The target is the manganese transport regulator.

Target sequence: MDVSELTPVAQDYLKVIWSATEWGGGPVTTKALAARHDTSAAAVTDTMKRLAAQGLINYQPYRPVSLTPLGERLAVEMVRRHRLLETFLAEHLGYGWDEVHDEAERLEHAVSATFVERIDRALGRPTTDPHGDPIPTSTGDLPDYRSQVLAQMPAGRYRISRVSDHDAEQLSQLAGAGLLPGRELELASASGANPSLQVRVGGDVVELSAAERELIWVIPVED

Starting binder sequence: DEDREIEEHIYIHLFALIMLQAASRSSERRKKALERILEEASELGFDAEEVREKAERVFRKMSR

Computed backbone of the complex, before any changes:
Amino acid sequence: MDVSELTPVAQDYLKVIWSATEWGGGPVTTKALAARHDTSAAAVTDTMKRLAAQGLINYQPYRPVSLTPLGERLAVEMVRRHRLLETFLAEHLGYGWDEVHDEAERLEHAVSATFVERIDRALGRPTTDPHGDPIPTSTGDLPDYRSQVLAQMPAGRYRISRVSDHDAEQLSQLAGAGLLPGRELELASASGANPSLQVRVGGDVVELSAAERELIWVIPVED
Amino acid sequence: DEDREIEEHIYIHLFALIMLQAASRSSERRKKALERILEEASELGFDAEEVREKAERVFRKMSR
Repeated sequence: MDVSELTPVAQDYLKVIWSATEWGGGPVTTKALAARHDTSAAAVTDTMKRLAAQGLINYQPYRPVSLTPLGERLAVEMVRRHRLLETFLAEHLGYGWDEVHDEAERLEHAVSATFVERIDRALGRPTTDPHGDPIPTSTGDLPDYRSQVLAQMPAGRYRISRVSDHDAEQLSQLAGAGLLPGRELELASASGANPSLQVRVGGDVVELSAAERELIWVIPVED
Repeated sequence: DEDREIEEHIYIHLFALIMLQAASRSSERRKKALERILEEASELGFDAEEVREKAERVFRKMSR
């Protein structure tokens, strides 16, 4: 079975279920899926039952939904398509870091496997997307990454590996402040205790709220 | 060569896909995306009108 045998809605459900726990988040809720698809909780339940009948998810009342091995393989393929599209749109078509998500969402359900392979090749088989999220390989493998959330980091030098892409306005604000994947930052003091934290980025001092520190993931830089 | 053929294919099919999805996006957002595709194709040395014509043929096949 491959993703072309699934409806766009089924593809999106699998992708969203997988993505909800990728960075330490909780399982997706029926309410969240209903809101995302502008539909009722009953309609979400019907879709979940169909996915379970197809052997793609484990779905039981009052328990968190999870993916089967087959469901995960298909979800990871949709994640790969999404992240390759974002990378291509950003690098070749000038989409802003805060714009690529919505366009990739529209395209990911319509592209062919051939198209995906060709953008992968044209990009030089990238390992991360514009947000710093890992791009699964064609066999579904994810690169090892040692990213930790900035909110939990001690004083030191770090490289931004990823910024959460849940809110385009927040992404635009962070980008405007120079907080982009690949950029280095310096913490003069431990992150977790301060209600407001100052970090140094490219010679500038940027003030981060507690909420913003939860959106930024980093890897230590060796001095 | 093979890399240029791959690049041309990408821009042709992306253009066609965005045309196909016209109902799912505003007219202005669609127009902007199509213009971006042709501008980049031109910067890479492809003939923008030829890319558009090829994309229209792909779009017609997708729409049947």

Every structure and every effect on binding described here is predicted by computation, not measured.

The first mutant carries A33E and R36V, both in helix 2 of the binder. A33 only grazes target Y95, while R36 lies against target L93 and Y95 and forms a salt bridge with target E99. Predicted binding is greatly reduced, and the starting design remains the parent sequence. The mutant cannot be placed reliably on the target, so its contacts are unknown. Valine cannot keep the salt bridge, and the new glutamate may be repelled by the acidic target residues E99 and E103, but the two effects cannot be separated.

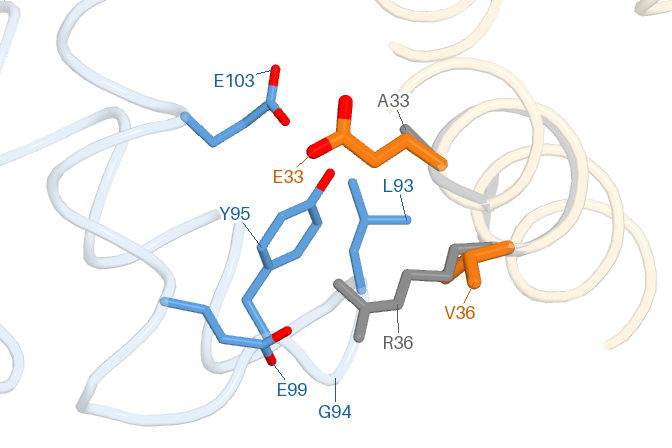
R36V and A33E are overlaid on the parent pose near target L93, G94, Y95, E99 and E103, with old side chains in gray, new ones in orange and target residues in blue. Here and below, any dashes link polar atoms that lie close in one sampled model; the discussion ignores those that don't recur across predictions.

The next mutant combines Q21V, K32F and R36A. Binder Q21, in helix 1, hydrogen bonds to the backbone of target R106. In helix 2, K32 has no lasting contact, and R36 meets target L93, Y95 and E99. The result is a large reduction in predicted binding, with no dependable bound structure, and the mutations are dropped. A valine side chain cannot make the hydrogen bond and alanine cannot make the salt bridge, so two polar anchors are probably lost together.

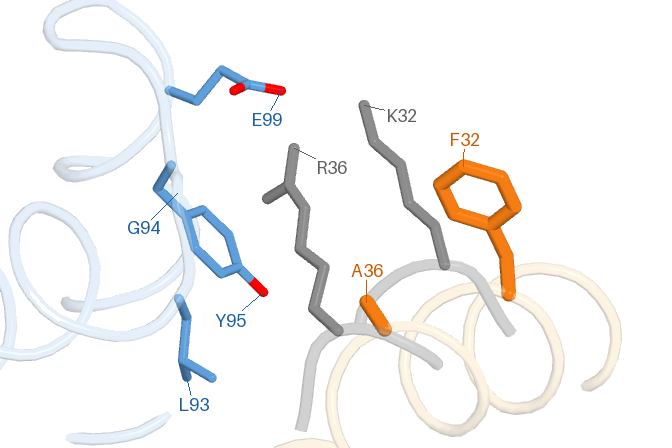
R36A and K32F are overlaid on the parent pose beside target L93, G94, Y95 and E99.

H13E and A33V alter one position in each binder helix. H13 rests against target F115, and A33 sits at the edge of target Y95. Predicted binding is improved, and both mutations enter the parent sequence. E13 still rests against F115, while V33 lightly brushes target Y95 and E103. The methylene groups of glutamate may preserve the packing while its charge suits nearby target R118, and valine may fill a little more space. The contacts change too little to show which mutation matters.

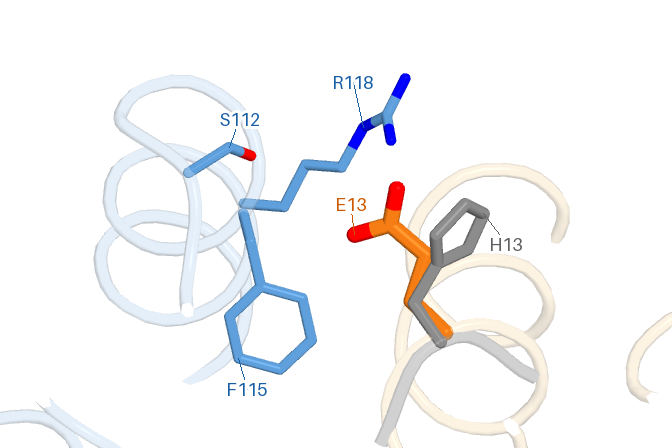
H13E is shown with target S112, F115 and R118.

Q21Y, made alone, replaces the helix 1 glutamine that hydrogen bonds to the backbone of target R106. This mutation sharply reduces predicted binding and is not kept. No trustworthy pose emerges. Glutamine offers a slim, flexible amide, and the larger, stiffer tyrosine probably cannot reach the same backbone group with suitable geometry.

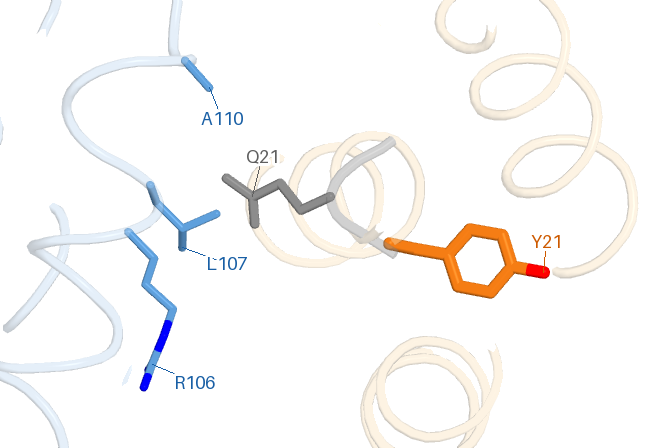
Q21Y is superimposed on the parent pose near target R106, L107 and A110.

D3R, I10M and E13D all fall in binder helix 1. D3 forms a salt bridge with target R121, I10 nestles among target F88, F115, R118 and I119, and E13 lies on F115. Predicted binding is strongly reduced, so the parent sequence stands. Without a reliable complex, the causes can only be inferred. Arginine puts a positive charge opposite R121, methionine changes the shape of a closely surrounded side chain, and aspartate shortens the reach toward F115. Any of these could contribute.

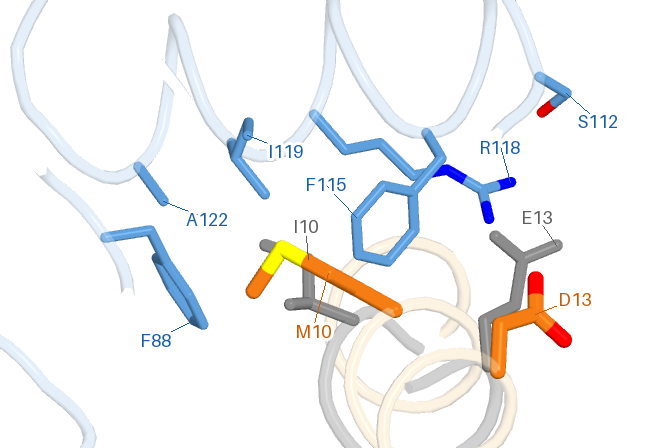
I10M and E13D are shown with target F88, S112, F115, R118, I119 and A122.

Another helix 1 mutant pairs Y11L with L17E. Binder Y11 contacts target F88 and hydrogen bonds to target H92, while L17 covers target A110 and V111. The pair greatly reduces predicted binding and is discarded. Where the mutant would sit is uncertain. Placing a carboxylate against two nonpolar residues is likely to be costly, because it must shed water without gaining a partner, and losing the aromatic ring at position 11 may add to the cost.

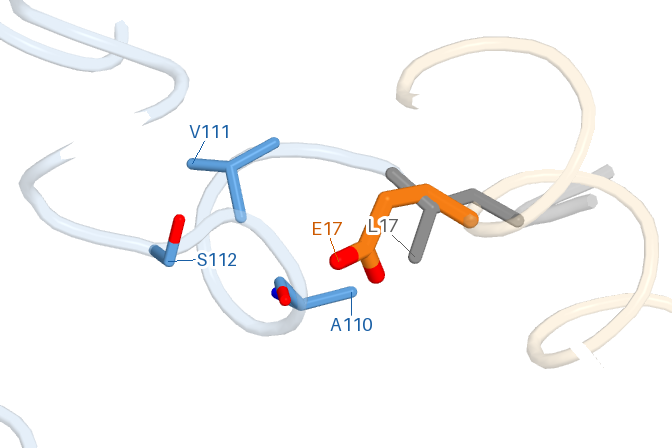
L17E is shown with target A110, V111 and S112.

R29N changes an arginine in binder helix 2 that lies close to another positive charge, target R106. Predicted binding is much reduced, and the parent sequence keeps R29. The mutant has no well-defined position on the target. Removing a repulsion would ordinarily help, so the contacts do not explain this result. One possibility is that asparagine, a poor helix former, unsettles this end of helix 2.

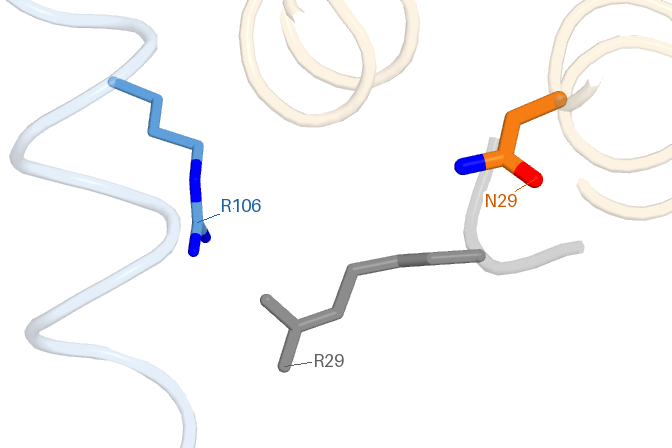
R29N is overlaid on the parent pose next to target R106.

R36V and E40Q lie one turn apart in helix 2. In the current parent sequence, R36 leans on target Y95, and E40 on target H92 and L93. Together they bring a large reduction in predicted binding, and neither is retained. No reliable contacts can be assigned. Valine is short and branched near the backbone, so it may both fall short of Y95 and weaken the helix, although E40Q could share the responsibility.

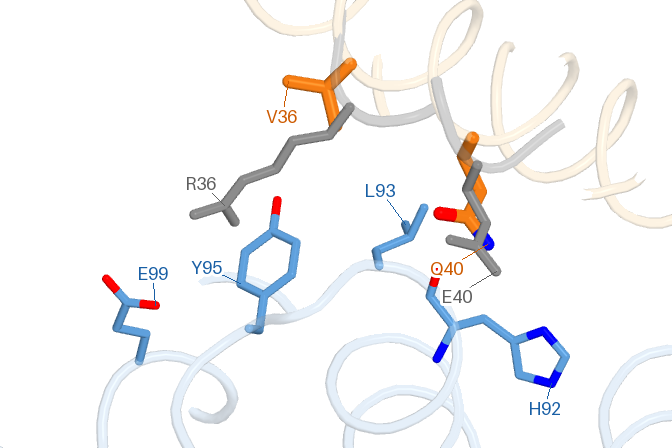
R36V and E40Q are superimposed on the parent pose with target H92, L93, Y95 and E99.

L17N puts a polar amide in place of the helix 1 leucine that covers target A110 and V111. Predicted binding is reduced, and leucine stays. N17 still meets A110 but no longer reaches V111. This small patch appears to prefer a hydrophobic partner, an interpretation that also fits the earlier mutant containing L17E.

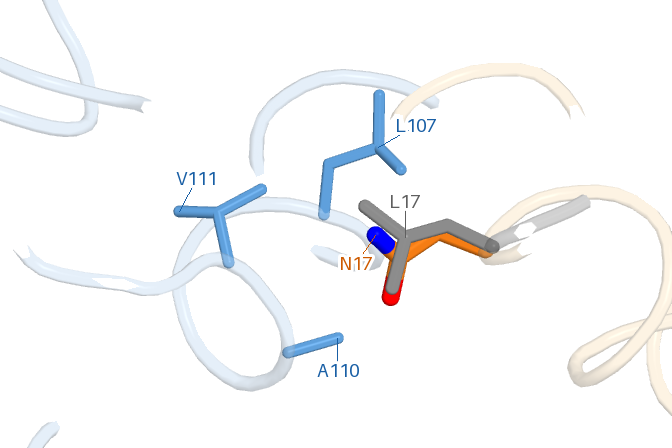
L17N is shown with target L107, A110 and V111.

The next mutant brings together L14Y, R29W and R36L. Binder L14, in helix 1, fits against target L107 and F115, while R29 is near target R106 and R36 touches target Y95. Predicted binding is heavily reduced, and the parent sequence is retained. The calculation settles on no clear complex. Tyrosine may be too large and polar for the space that L14 fills, but the bulky tryptophan and the loss of R36 are also plausible causes.

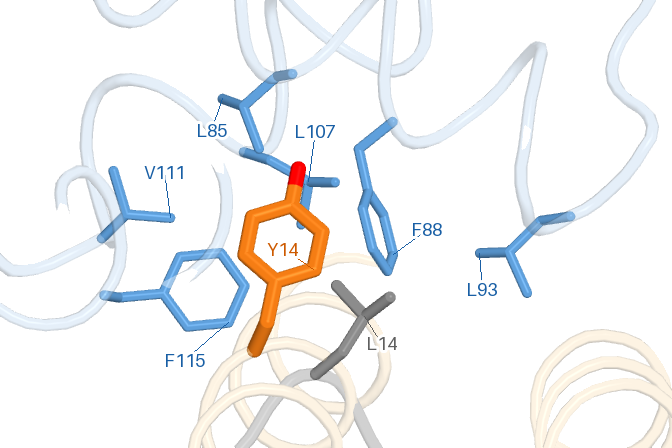
L14Y is overlaid on the parent pose among target L85, F88, L93, L107, V111 and F115.

L14V, I18H and R36H affect the same region. Binder L14 contacts target L107 and F115, I18 lies one turn along helix 1 and just reaches target E103 and L107, and R36 contacts target Y95. Here too predicted binding is greatly reduced, no credible pose is found, and the mutations are set aside. Valine could leave a gap in the hydrophobic contact, while the histidines put polar rings where an aliphatic side chain and a long, charged one had been.

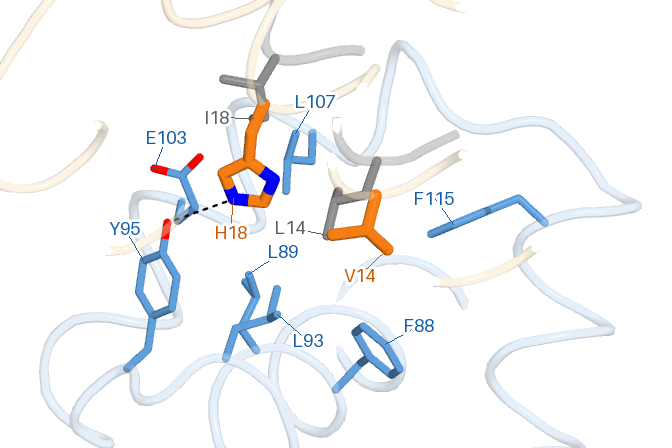
L14V and I18H are shown with target F88, L89, L93, Y95, E103, L107 and F115.

R29H is a single mutation of the helix 2 arginine that neighbors the like charge of target R106. It improves predicted binding and joins H13E and A33V in the parent sequence. H29 makes light contact with target E103 and R106, and binder R25, in the loop between the helices, now lies against R106. Histidine is mostly neutral, so it probably eases the repulsion. Charge cannot be the whole explanation, because neutral asparagine does poorly here, as does the mutant containing tryptophan. The size and hydrogen bonding of the imidazole ring may also matter.

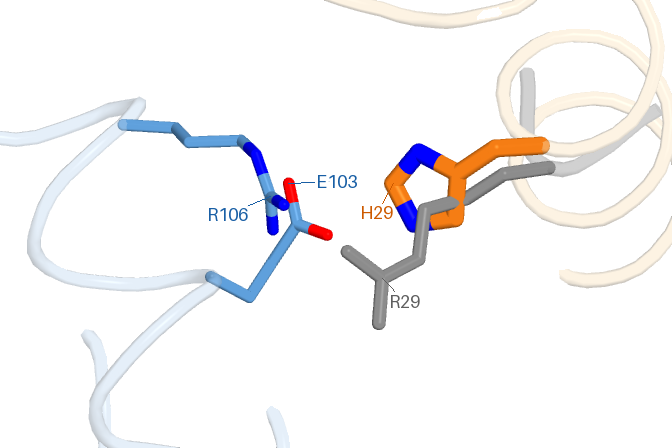
R29H is shown with target E103 and R106.

Y11F, E40G and S42A are then made together. Binder Y11 touches target F88 and hydrogen bonds to target H92, E40 lies against target H92 and L93, and S42, also in helix 2, has no persistent contact. Predicted binding is improved, and all three are carried forward. F11 gives up the hydrogen bond but contacts both F88 and L93. G40 only skims H92 and L93, and A42 has no regular partner. Elsewhere, binder L44 now meets H92, and binder R36 gains a salt bridge with target E99 while losing contact with L93. Removing a hydroxyl group and a charged side chain may let nonpolar groups settle around this patch, though no single mutation can be credited.

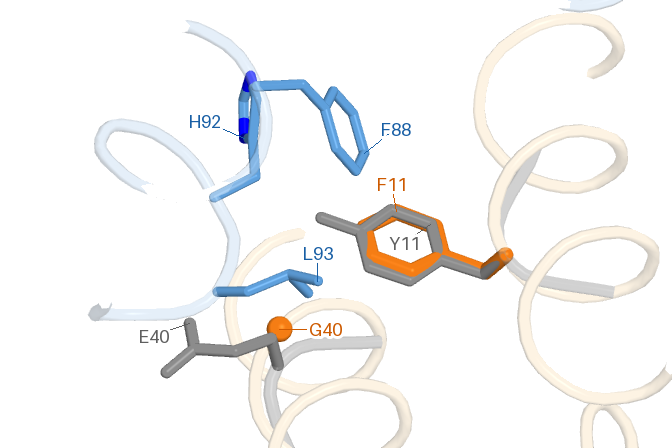
Y11F and E40G are shown with target F88, H92 and L93.

H9Q, I10V and Q21Y are spread along helix 1. Binder H9 lies against target R118 and hydrogen bonds to it, I10 sits among target F88, F115, R118 and I119, and Q21 bonds to the backbone of target R106. This combination reduces predicted binding and is not adopted. Q9 touches R118 without the hydrogen bond, V10 keeps the same neighbors, and Y21 loses the backbone bond and merely grazes target A110. Binder L14 gains contact with F88, but binder R25 loses its salt bridge with target E103. The lost polar interactions probably outweigh the added packing.

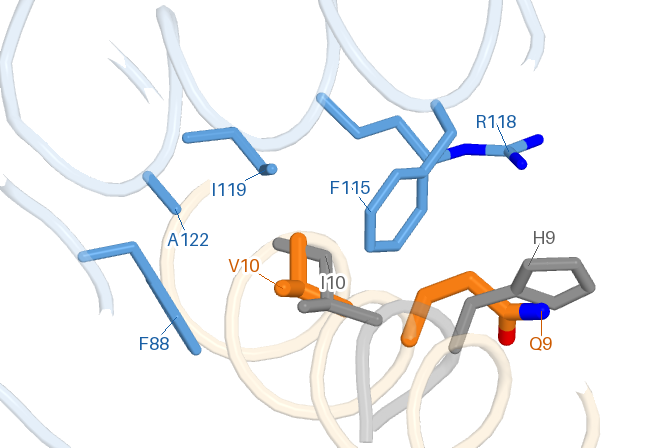
I10V and H9Q are shown with target F88, F115, R118, I119 and A122.

Another mutant joins I6L to Q21Y. Binder I6, early in helix 1, lies along target R118 and R121, and Q21 makes its hydrogen bond to the backbone of target R106. Predicted binding is greatly reduced, and the parent sequence stays as it is. L6 keeps both neighbors, and Y21 rests on target R106 and A110 without the hydrogen bond. Binder E2 also loses its salt bridge with R121. Every mutant containing Y21 falls below its parent, which suggests that ring packing does not replace the glutamine's bond, although the contacts do not explain why the losses differ in size.

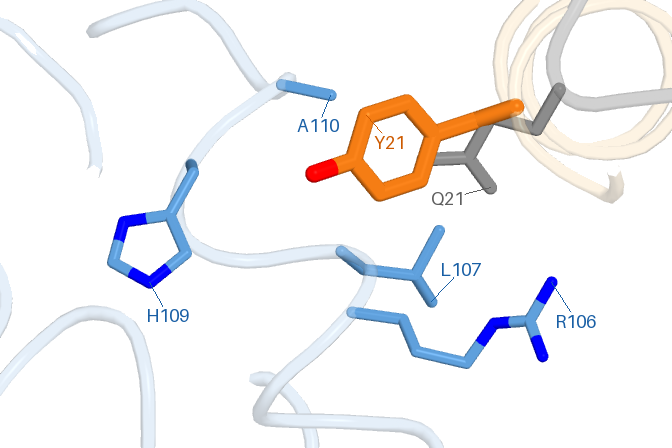
Q21Y is shown with target R106, L107, H109 and A110.

The best design overall carries Y11F, H13E, R29H, A33V, E40G and S42A. Its predicted binding is greatly improved over that of the starting design, and its interface is modelled with confidence.

Final binder sequence: DEDREIEEHIFIELFALIMLQAASRSSEHRKKVLERILEGAAELGFDAEEVREKAERVFRKMSR

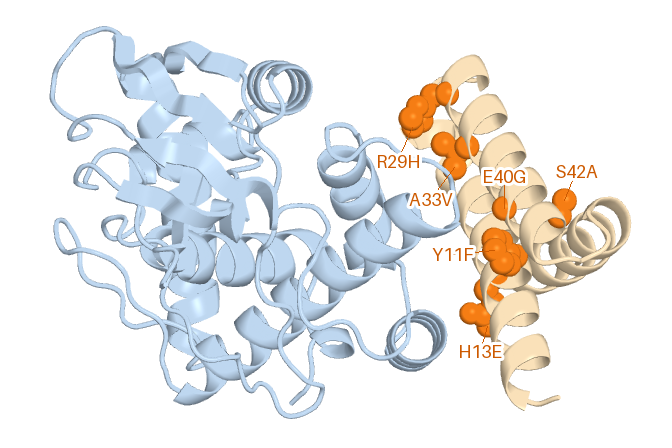
The final complex is shown with the target in pale blue, the binder in pale orange and the side chains that differ from the start as orange spheres.

The predictions favor a binder whose first helix lays a hydrophobic stripe across the target. Binder I10 sits among target F88, F115, R118 and I119, F11 meets F88 and L93, L14 covers L107 and F115, and L17 covers A110. Helix 2 extends this surface, with binder I37 on target L93 and binder L44 on target H92, and glycine is accepted at position 40. Within the stripe, only the preference for leucine at position 17 rests on a single mutation.

Around this core, the favored side chains are polar and matched to their partners. Binder E2 and D3 pair with target R121, while I6 lies along R121 and R118. Binder H9 hydrogen bonds to R118, and in the final model E13 forms a salt bridge with it. Binder Q21 and S24 hydrogen bond with target R106, binder R25 and H29 engage target E103, and binder R36 lies on target Y95 and pairs with E99.

The predictions argue most directly against tyrosine at binder position 21 and asparagine at positions 17 and 29. With less certainty, because these mutations come only in combinations, they also disfavor a positive charge at position 3, a negative charge at 17, resizing I10 or L14, and replacing R36.